The target is a PQQ-dependent protein from Bacillus cereus, possibly one domain of it.

Target sequence: MIPLGFVANNGSNSVILFDIKNNTVTNSIPVGTGPYIFTITPNGKYAYVVNFGSNMVSVINIQQNLVVDTIAVEEHPIGIALKE

Starting antibody Fv, heavy chain (HC) and light chain (LC), each numbered sequentially: VH: DVQLQESGPSLVKPSQTLSLTCSVTGDSVGDQRWSWIRKFPGNRLEYMGYVSVFGTLRYNPSLKSRISITRDTSKNQYYLDLNSVTTEDTATYYCANLIQAYWGQGTLVTVSA VL: DIVLTQSPATLSVTPGNSVSLSCRASQSVSSNLHWYQQKSHESPRLLIKYASELESGIPSRFRGRGRGTRFRLSINSVETEDFGMYFCQQDNSFPYTFGGGTKLEIK

Predicted complex (target, then binder):
């Protein structure tokens, strides 16, 4: 598993992945509008990105570097947590 | 390079079950959300339903008693079954992934005696 | 269900002129409104996502605007390849719905 950093870019509607060993961007993944906060599943396979502006969560498959699913939520979501 | 292709009968009799297959290449059926969409004569589009990456199903309430979507990851296919069809189910049926904007070519299914 | 109403139903234009297509939602869809083009005998093609974001590979003469219940698709300097059907689609609320379409045809 490559040690990765993630940045939610609220203004550009994307999540940036970067290699934390050399601080270089490796991918930019389009998500919904106004991504705000995210969390990563305990197994490291998915990132759940809260989109404040489009009222939904983008589910990113981290290995594939793309959004694979979405979850509709109510208006202006600002938080997320996962429990197993 | 993800490609979707619909297959199945082009003619179905009223009261029968309409069954379609979507064959997926370039990605695993288990790794994405997959949907069925149909276009009626007169250009009206209807979103029928989907199966999520986690296997969760959502069906348009207008069809929930008649529709079934399933998938088979070993064949890399997913399926539509629409029970008890009438002539009003005549449409071009598309398999699709609207998150990534993948569409099949569409297959016309005519329901006629 | 959220009803999307597109106008006009048909729009005749001479190539080189600019056009604007309207989509109105029966209730707010926030920015969760997408535009598709469908030419005869082809599958729908995504043009604009989230009201205003141009899809990769789509010419910059296409522009989307709007939020809430009122949305517009503009095509600057229409080309002959642009004729066909245009649909708006919302994914704010399930079931997802499509507009009735605008046919763009040569004048």
């Amino acid at each position: 598993m490559i040690p990765l950093g993630f940045v939610a870019n609220n203004g550009s509607n994307s999540v940036i992945l970067f290699d934390i060993k050399n601080n270089t961007v490796t991918n930019s993944i389009p998500v919904g509008t106004g991504p705000y906060i995210f969390t990563i599943t305990p197994n490291g396979k998915y990132a759940y990105v809260v989109n404040f502006g489009s009222n939904m969560v983008s589910v990113i498959n981290i290995q594939q570097n793309l959004v694979v699913d979405t979850i509709a939520v109510e208006e202006h979501p600002i938080g997320i947590a996962l429990k197993e | 390079d993800v490609q979707l292709q619909e297959s199945g009968p082009s003619l179905v009799k009223p009261s029968q079950t309409l069954s379609l297959t979507c064959s997926v290449t370039g990605d695993s059926v288990g790794d994405q959300r997959w949907s069925w969409i149909r276009k009626f004569p007169g250009n009206r589009l209807e979103y029928m339903g989907y199966v999520s990456v986690f296997g969760t199903l959502r069906y348009n309430p207008s069809l929930k008693s008649r529709i079934s979507i399933t998938r088979d990851t070993s064949k890399n296919q997913y399926y539509l079954d629409l029970n008890s069809v009438t002539t009003e189910d005549t449409a071009t049926y598309y398999c699709a992934n609207l998150i990534q904007a993948y569409w099949g070519q569409g297959t016309l299914v005519t329901v006629s005696a | 269900d959220i009803v999307l109403t597109q106008s006009p139903a048909t729009l005749s234009v001479t190539p080189g002129n600019s056009v604007s297509l309207s989509c109105r939602a029966s209730q707010s869809v926030s920015s969760n409104l997408h535009w598709y083009q469908q030419k005869s005998h082809e599958s729908p093609r995504l043009l604009i996502k989230y009201a205003s974001e141009l899809e990769s590979g789509i010419p910059s003469r296409f522009r989307g605007r709007g939020r809430g219940t009122r949305f517009r698709l503009s095509i600057n300097s229409v080309e002959t390849e642009d004729f066909g059907m245009y649909f708006c689609q919302q994914d704010n609320s399930f079931p997802y719905t499509f507009g009735g379409g605008t046919k763009l045809e040569i004048k």

Every structure and outcome here is computed rather than measured, based on how a prediction rates the interface.

## Round 1

Problem: LC N32, in CDR-L1, rests against target S54 and hydrogen-bonds to its backbone. Characterise the binding outcome of LC N32D, with the starting design as the template.

Solution: Predicted binding is greatly impaired, with no reliable pose. Aspartate adds charge and lacks asparagine's side-chain hydrogen-bond donor, which this loop may need.

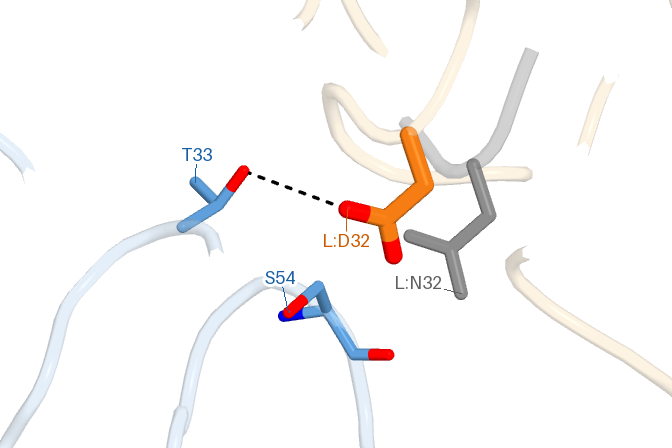
LC N32D near target T33 and S54, with the old side chain gray, the new one orange and the target blue. Each close-up shows one of several predicted models, with close polar atoms joined by dashes; the text counts only contacts that most of the models share.

## Round 2

Problem: HC Q32 touches target V68, HC I99 touches target V67 and D69, and LC N32 bonds to target S54. Is a colleague right that HC Q32L, HC I99L and LC N32Q together weaken binding?

Solution: Yes, according to the prediction. HC L32 keeps its contact, HC L99 trades target V67 for T70, and LC Q32 loses the hydrogen bond. Several other contacts vanish, and no single change can be blamed.

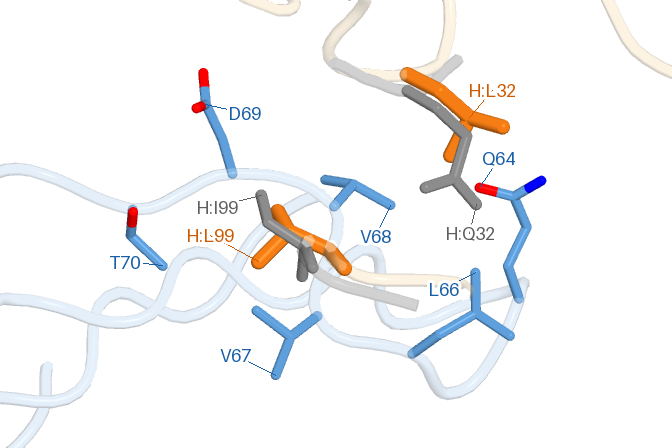
HC I99L and Q32L beside target Q64 and L66 to T70.

## Round 3

Problem: LC Y50, in CDR-L2, lies across target G32, T33, S54 and M56. Does the antibody bind better with LC Y50R?

Solution: No, predicted binding is worse. Arginine bonds to the target V31 backbone but packs only against G32, and LC E53 loses its bond to target N13. A flexible chain probably covers this patch less well than a ring.

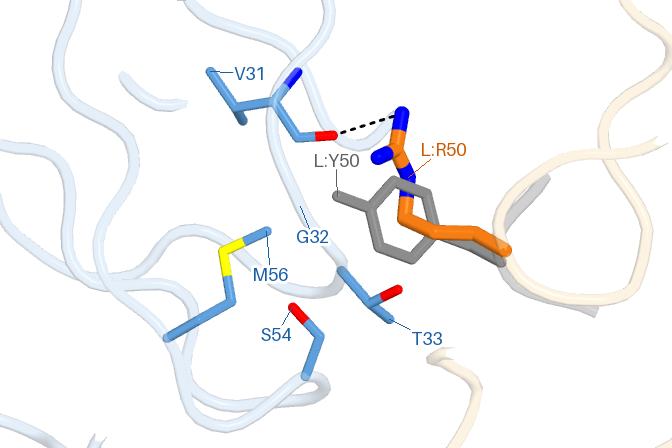
LC Y50R near target V31, G32, T33, S54 and M56.

## Round 4

Problem: HC Q100 touches target L66 and bonds to the V67 backbone, LC Y50 covers its patch, and LC N92 grazes target N55 and A72. Would ordering HC Q100Y, LC Y50S and LC N92I give a better binder?

Solution: No, a worse one is expected. HC Y100 keeps the backbone bond and LC I92 stays peripheral. LC S50 bonds to target T33 but gives up the ring's packing, one plausible cost amid several rearranged hydrogen bonds.

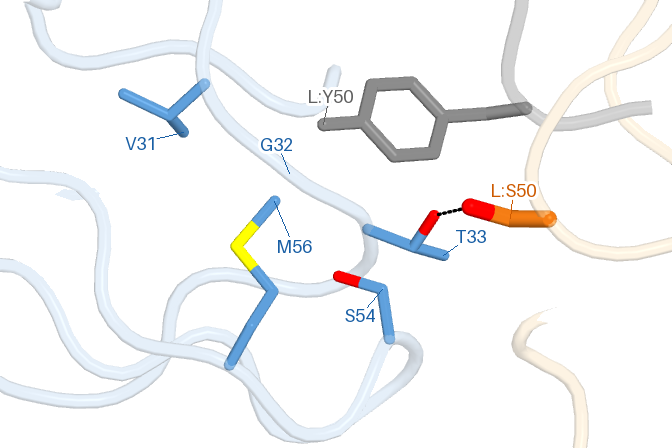
LC Y50S near target V31, G32, T33, S54 and M56.

## Round 5

Problem: HC I99, in CDR-H3, sits against target V67 and D69. Does HC I99T do anything to binding?

Solution: Yes, it sharply weakens predicted binding, leaving no trustworthy pose. Threonine is smaller and more polar, so it probably cannot replace isoleucine's hydrophobic fit on this strand.

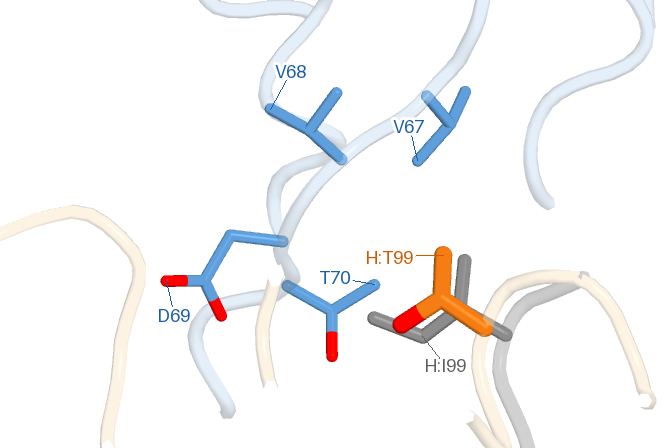
HC I99T beside target V67 to T70.

## Round 6

Problem: HC Q32 touches target V68, HC Q100 meets target L66 and V67, and LC S31 bonds to target T33. Characterise the outcome of HC Q32M, HC Q100N and LC S31E.

Solution: Predicted binding improves, and all three changes enter the template. HC M32 spans target L66 and V68, while HC N100 keeps the V67 backbone bond. LC E31 retains its bond and also packs against target T33 and G53. Added packing with preserved hydrogen bonds may explain the gain, though credit cannot be divided.

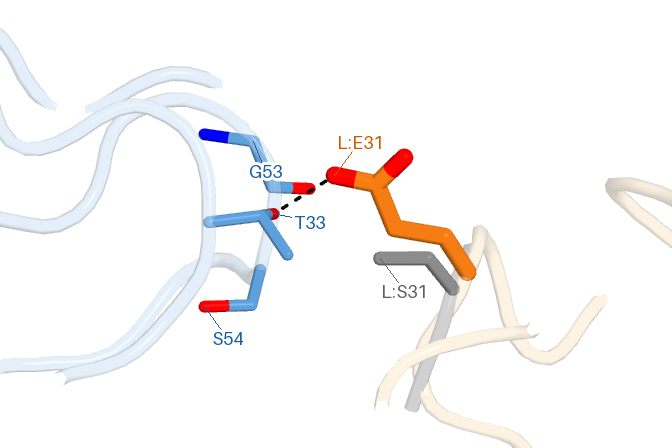
LC S31E near target T33, G53 and S54.

## Round 7

Problem: HC D27, in CDR-H1, hydrogen-bonds to target Q64. A colleague thinks HC D27M binds more poorly than the template. Is that so?

Solution: No, it is predicted to bind more strongly and becomes the template. Methionine only brushes target Q64, but HC D31 now bonds to and packs against that residue. Removing a nearby negative charge may let HC D31 settle there.

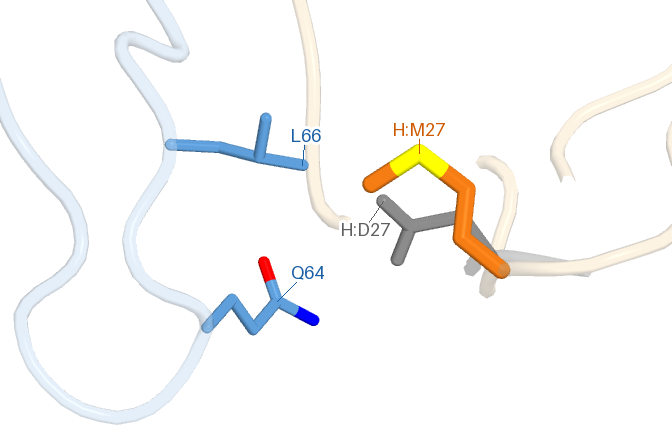
HC D27M near target Q64 and L66.

## Round 8

Problem: HC Y102, in CDR-H3, has no consistent contact with the target. Does HC Y102R improve binding?

Solution: No, modelled binding is worse. Arginine makes no lasting contact either, yet HC N100 loses its bond to target V67. The tyrosine may support the loop's shape.

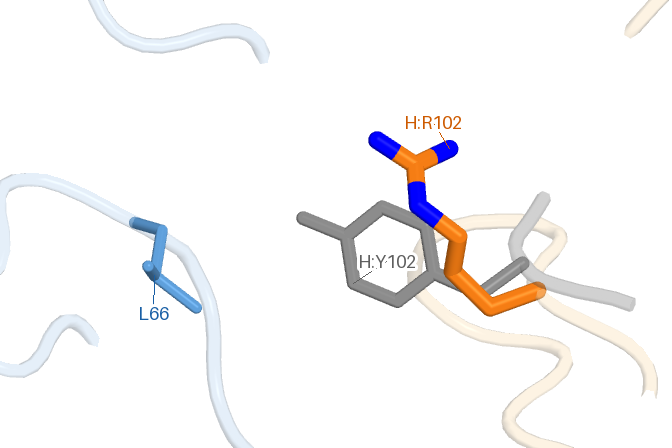
HC Y102R with target L66.

## Round 9

Problem: HC N100 hydrogen-bonds to the target V67 backbone. Would ordering HC N100L give a better binder?

Solution: No, a much worse one is predicted. Leucine loses steady contact, and HC I99 slips off target T70. Its side chain cannot hydrogen-bond, which likely matters because glutamine, asparagine and tyrosine here all bond to V67.

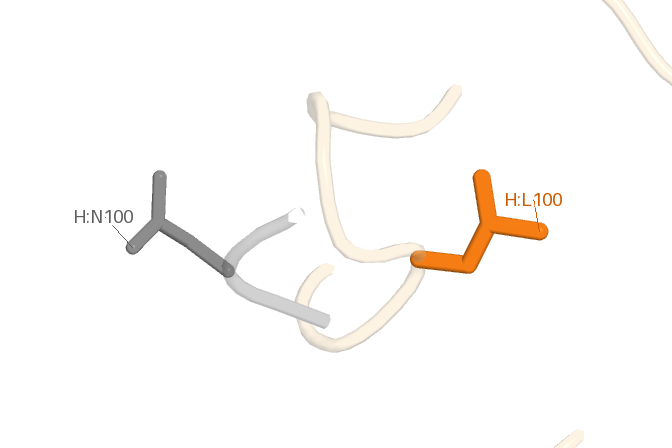
HC N100L, with the old binder laid onto the new pose and no target residue near enough to draw.

## Round 10

Problem: HC V53, in CDR-H2, touches target V68 and D69, HC N100 bonds to target V67, and LC Y50 covers the patch around target T33. Do HC V53A, HC N100K and LC Y50D affect binding?

Solution: Yes, predicted binding falls steeply, and no dependable pose emerges. Two packing side chains shrink while a bonding amide is replaced, and any of these could contribute.

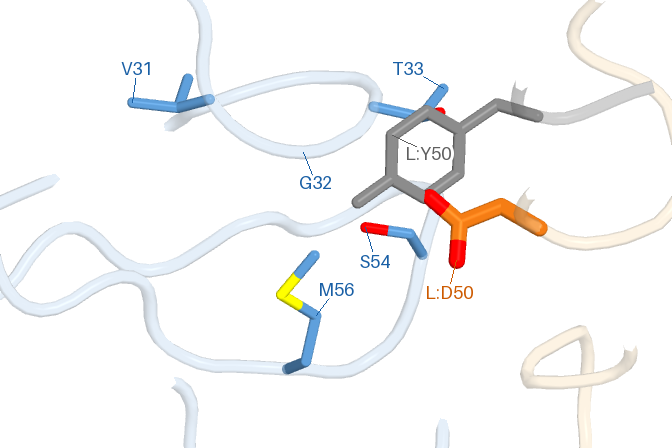
LC Y50D near target V31, G32, T33, S54 and M56.

## Round 11

Problem: HC R33 pairs backbones with target V68, forms a salt bridge with D69 and bonds to T70. HC V53 touches target V68 and D69, and LC E53 bonds to target N13. Characterise the outcome of HC R33T, HC V53W and LC E53L.

Solution: Predicted binding is severely impaired. HC T33 keeps the backbone pairing but loses the salt bridge and the T70 bonds. HC W53 reaches target Y46 and V59, HC F54 leaves Y46, and LC L53 merely touches target N13. The extra packing apparently cannot repay these losses.

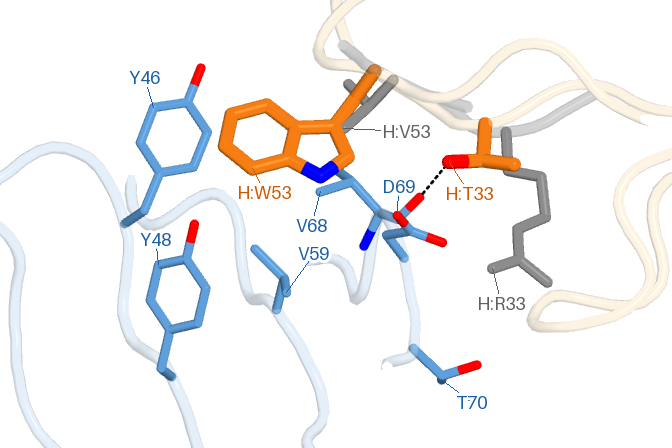
HC V53W and R33T near target Y46, Y48, V59 and V68 to T70.

## Round 12

Problem: LC S30 bonds to target N55 and the G53 backbone. Is a colleague right that LC S30N binds more poorly?

Solution: No, predicted binding is comparable, and the template keeps serine. Asparagine only skims target N55 and E75, suggesting that serine's bonds contribute little.

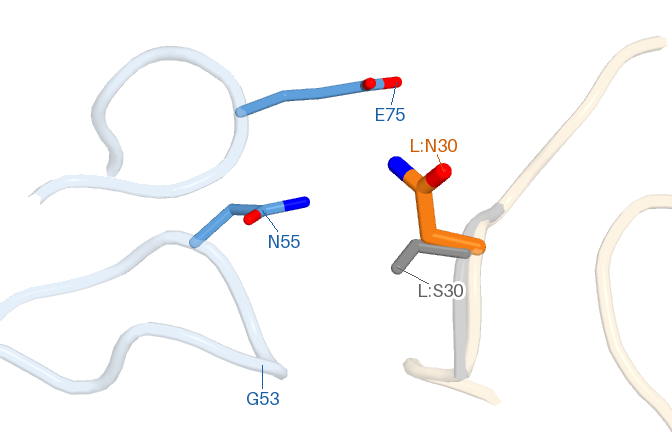
LC S30N near target G53, N55 and E75.

## Round 13

Problem: HC V53 touches target V68 and D69, HC F54 rests on target Y46, and HC N100 bonds to target V67. Is binding better with HC V53K, F54L and N100I?

Solution: No, it is predicted to be far worse, without a credible pose. Isoleucine, like leucine earlier, lacks a polar group for V67, though the CDR-H2 changes may also hurt.

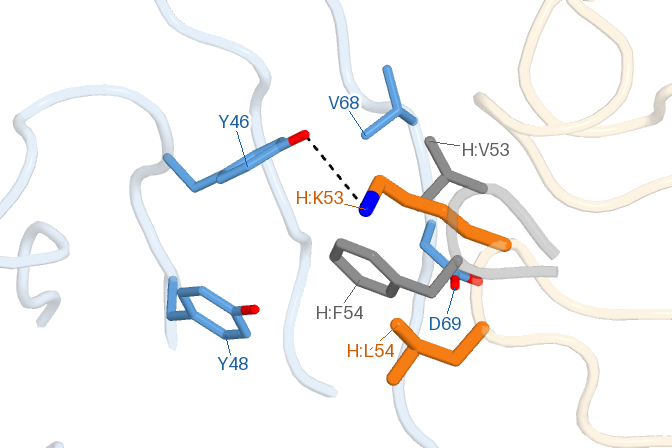
HC V53K and F54L near target Y46, Y48, V68 and D69.

## Round 14

Problem: HC S52 grazes target D69, HC F54 meets target Y46, and LC N32 bonds to target S54. Would ordering HC S52R, HC F54G and LC N32D give a better binder?

Solution: No, a far worse one is expected, with no reliable pose. LC N32D alone did the same to the starting design, so the HC changes cannot be judged.

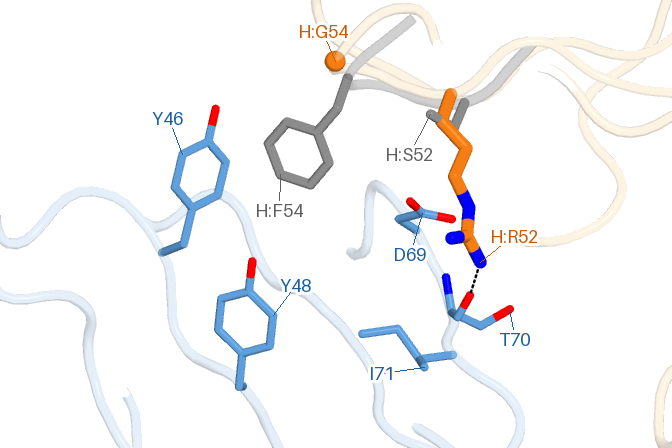
HC S52R and F54G near target Y46, Y48 and D69 to I71.

## Round 15

Problem: HC M32 touches target L66 and V68, HC I99 touches target V67, D69 and T70, and LC N32 bonds to target S54. Do HC M32W, HC I99H and LC N32H alter binding?

Solution: Yes, they greatly weaken predicted binding, and the pose becomes uncertain. Three rigid rings may fit poorly in these closely packed sites.

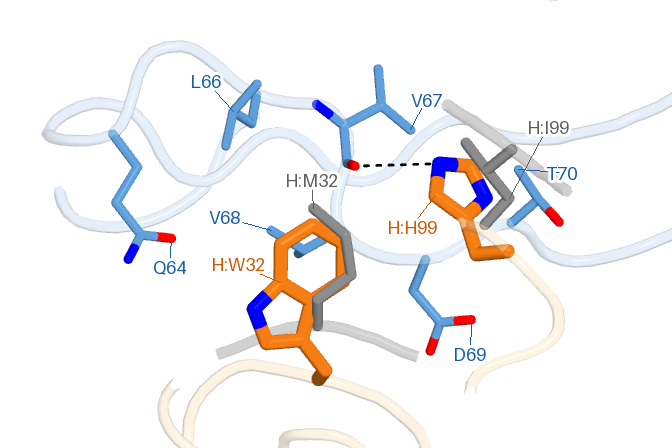
HC I99H and M32W beside target Q64 and L66 to T70.

## Round 16

Problem: HC V53 packs against target V68 and D69, and its backbone bonds to D69. Characterise the outcome of HC V53I.

Solution: Predicted binding is essentially unchanged, so valine stays. Isoleucine keeps those contacts and reaches target Y46, which HC F54 leaves. The exchange may cancel out.

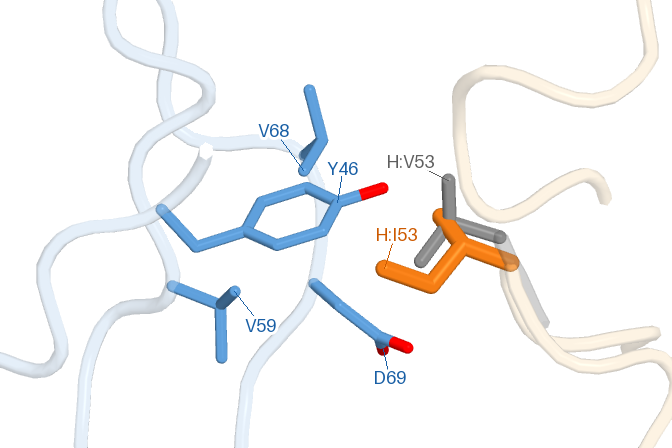
HC V53I near target Y46, V59, V68 and D69.

## Round 17

Problem: HC M32 covers target L66 and V68, LC E31 engages target T33 and G53, and LC E53 bonds to target N13. Is a colleague right that HC M32R, LC E31G and LC E53I weaken binding?

Solution: Yes, the predicted loss is large. HC R32 keeps the packing and bonds to target Q64, but LC G31 loses contact and LC I53 touches target N13 without bonding. These losses, plus reduced packing by HC V53 and I99, may outweigh the new bond.

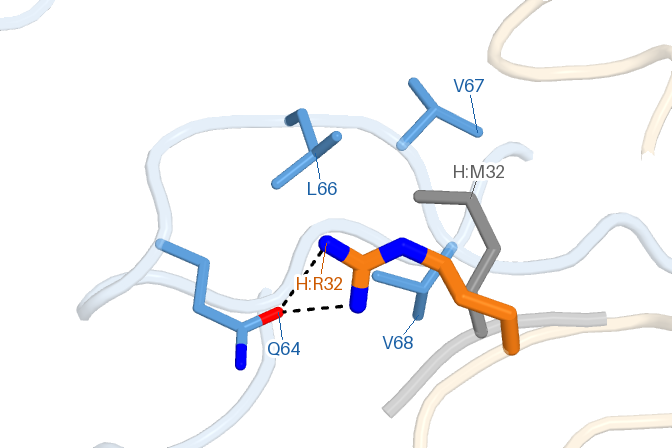
HC M32R near target Q64 and L66 to V68.

## Round 18

Problem: HC D31 bonds to target Q64, LC S30 bonds to target G53 and N55, and LC Y50 covers target G32, T33, S54 and M56. Is binding better with HC D31T, LC S30D and LC Y50F?

Solution: No, it is predicted to be much worse, with no convincing pose. Losing the Q64 bond, adding charge near target E75 or removing tyrosine's hydroxyl could each contribute.

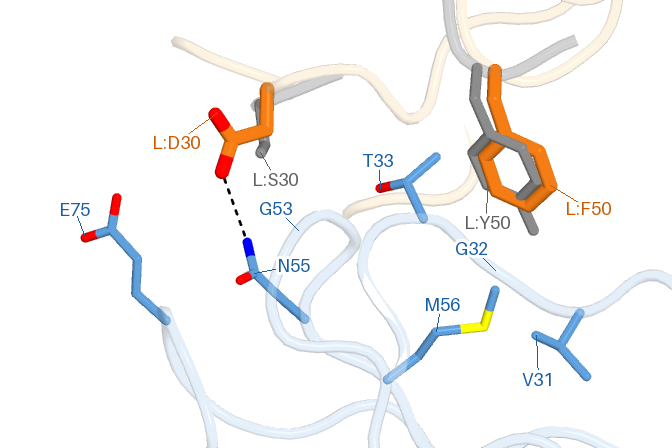
LC Y50F and S30D near target V31 to T33, G53, N55, M56 and E75.

## What the predictions favor

The best design carries HC D27M, Q32M and Q100N with LC S31E. It is predicted to bind far better than the start, with a moderately confident interface.

Final sequence: VH: DVQLQESGPSLVKPSQTLSLTCSVTGMSVGDMRWSWIRKFPGNRLEYMGYVSVFGTLRYNPSLKSRISITRDTSKNQYYLDLNSVTTEDTATYYCANLINAYWGQGTLVTVSA VL: DIVLTQSPATLSVTPGNSVSLSCRASQSVSENLHWYQQKSHESPRLLIKYASELESGIPSRFRGRGRGTRFRLSINSVETEDFGMYFCQQDNSFPYTFGGGTKLEIK

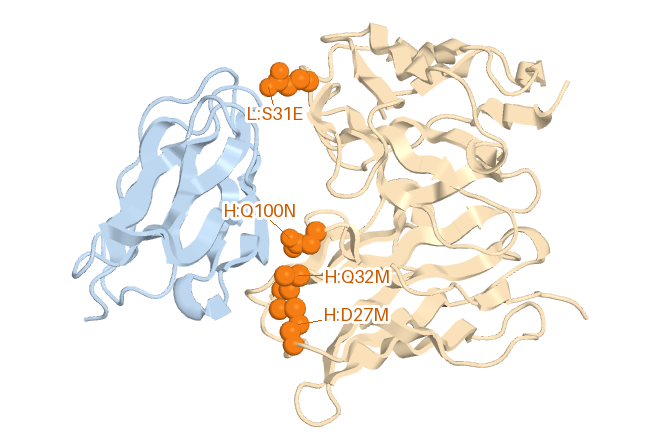
The final complex, target pale blue and binder pale orange, with changed side chains as orange spheres.

Along target L66 to T70, the predictions favor hydrophobic packing from HC M32, HC I99 and a valine or isoleucine at HC 53, together with a hydrogen-bonding side chain at HC 100. HC R33 supplies the salt bridge to target D69, and HC F54 meets target Y46, though neither is tested alone. Beside target Q64, methionine is preferred to aspartate at HC 27, leaving the bond to HC D31.

On the target's neighbouring loops, the predictions favor an amide at LC N32 and a broad ring at LC Y50. LC E31 and E53 bond to target T33 and N13, while LC 30 accepts serine or asparagine.

The changes most clearly disfavored are aspartate at LC 32, arginine at LC 50, threonine at HC 99, leucine at HC 100 and arginine at HC 102, a position that seems to matter without touching the target.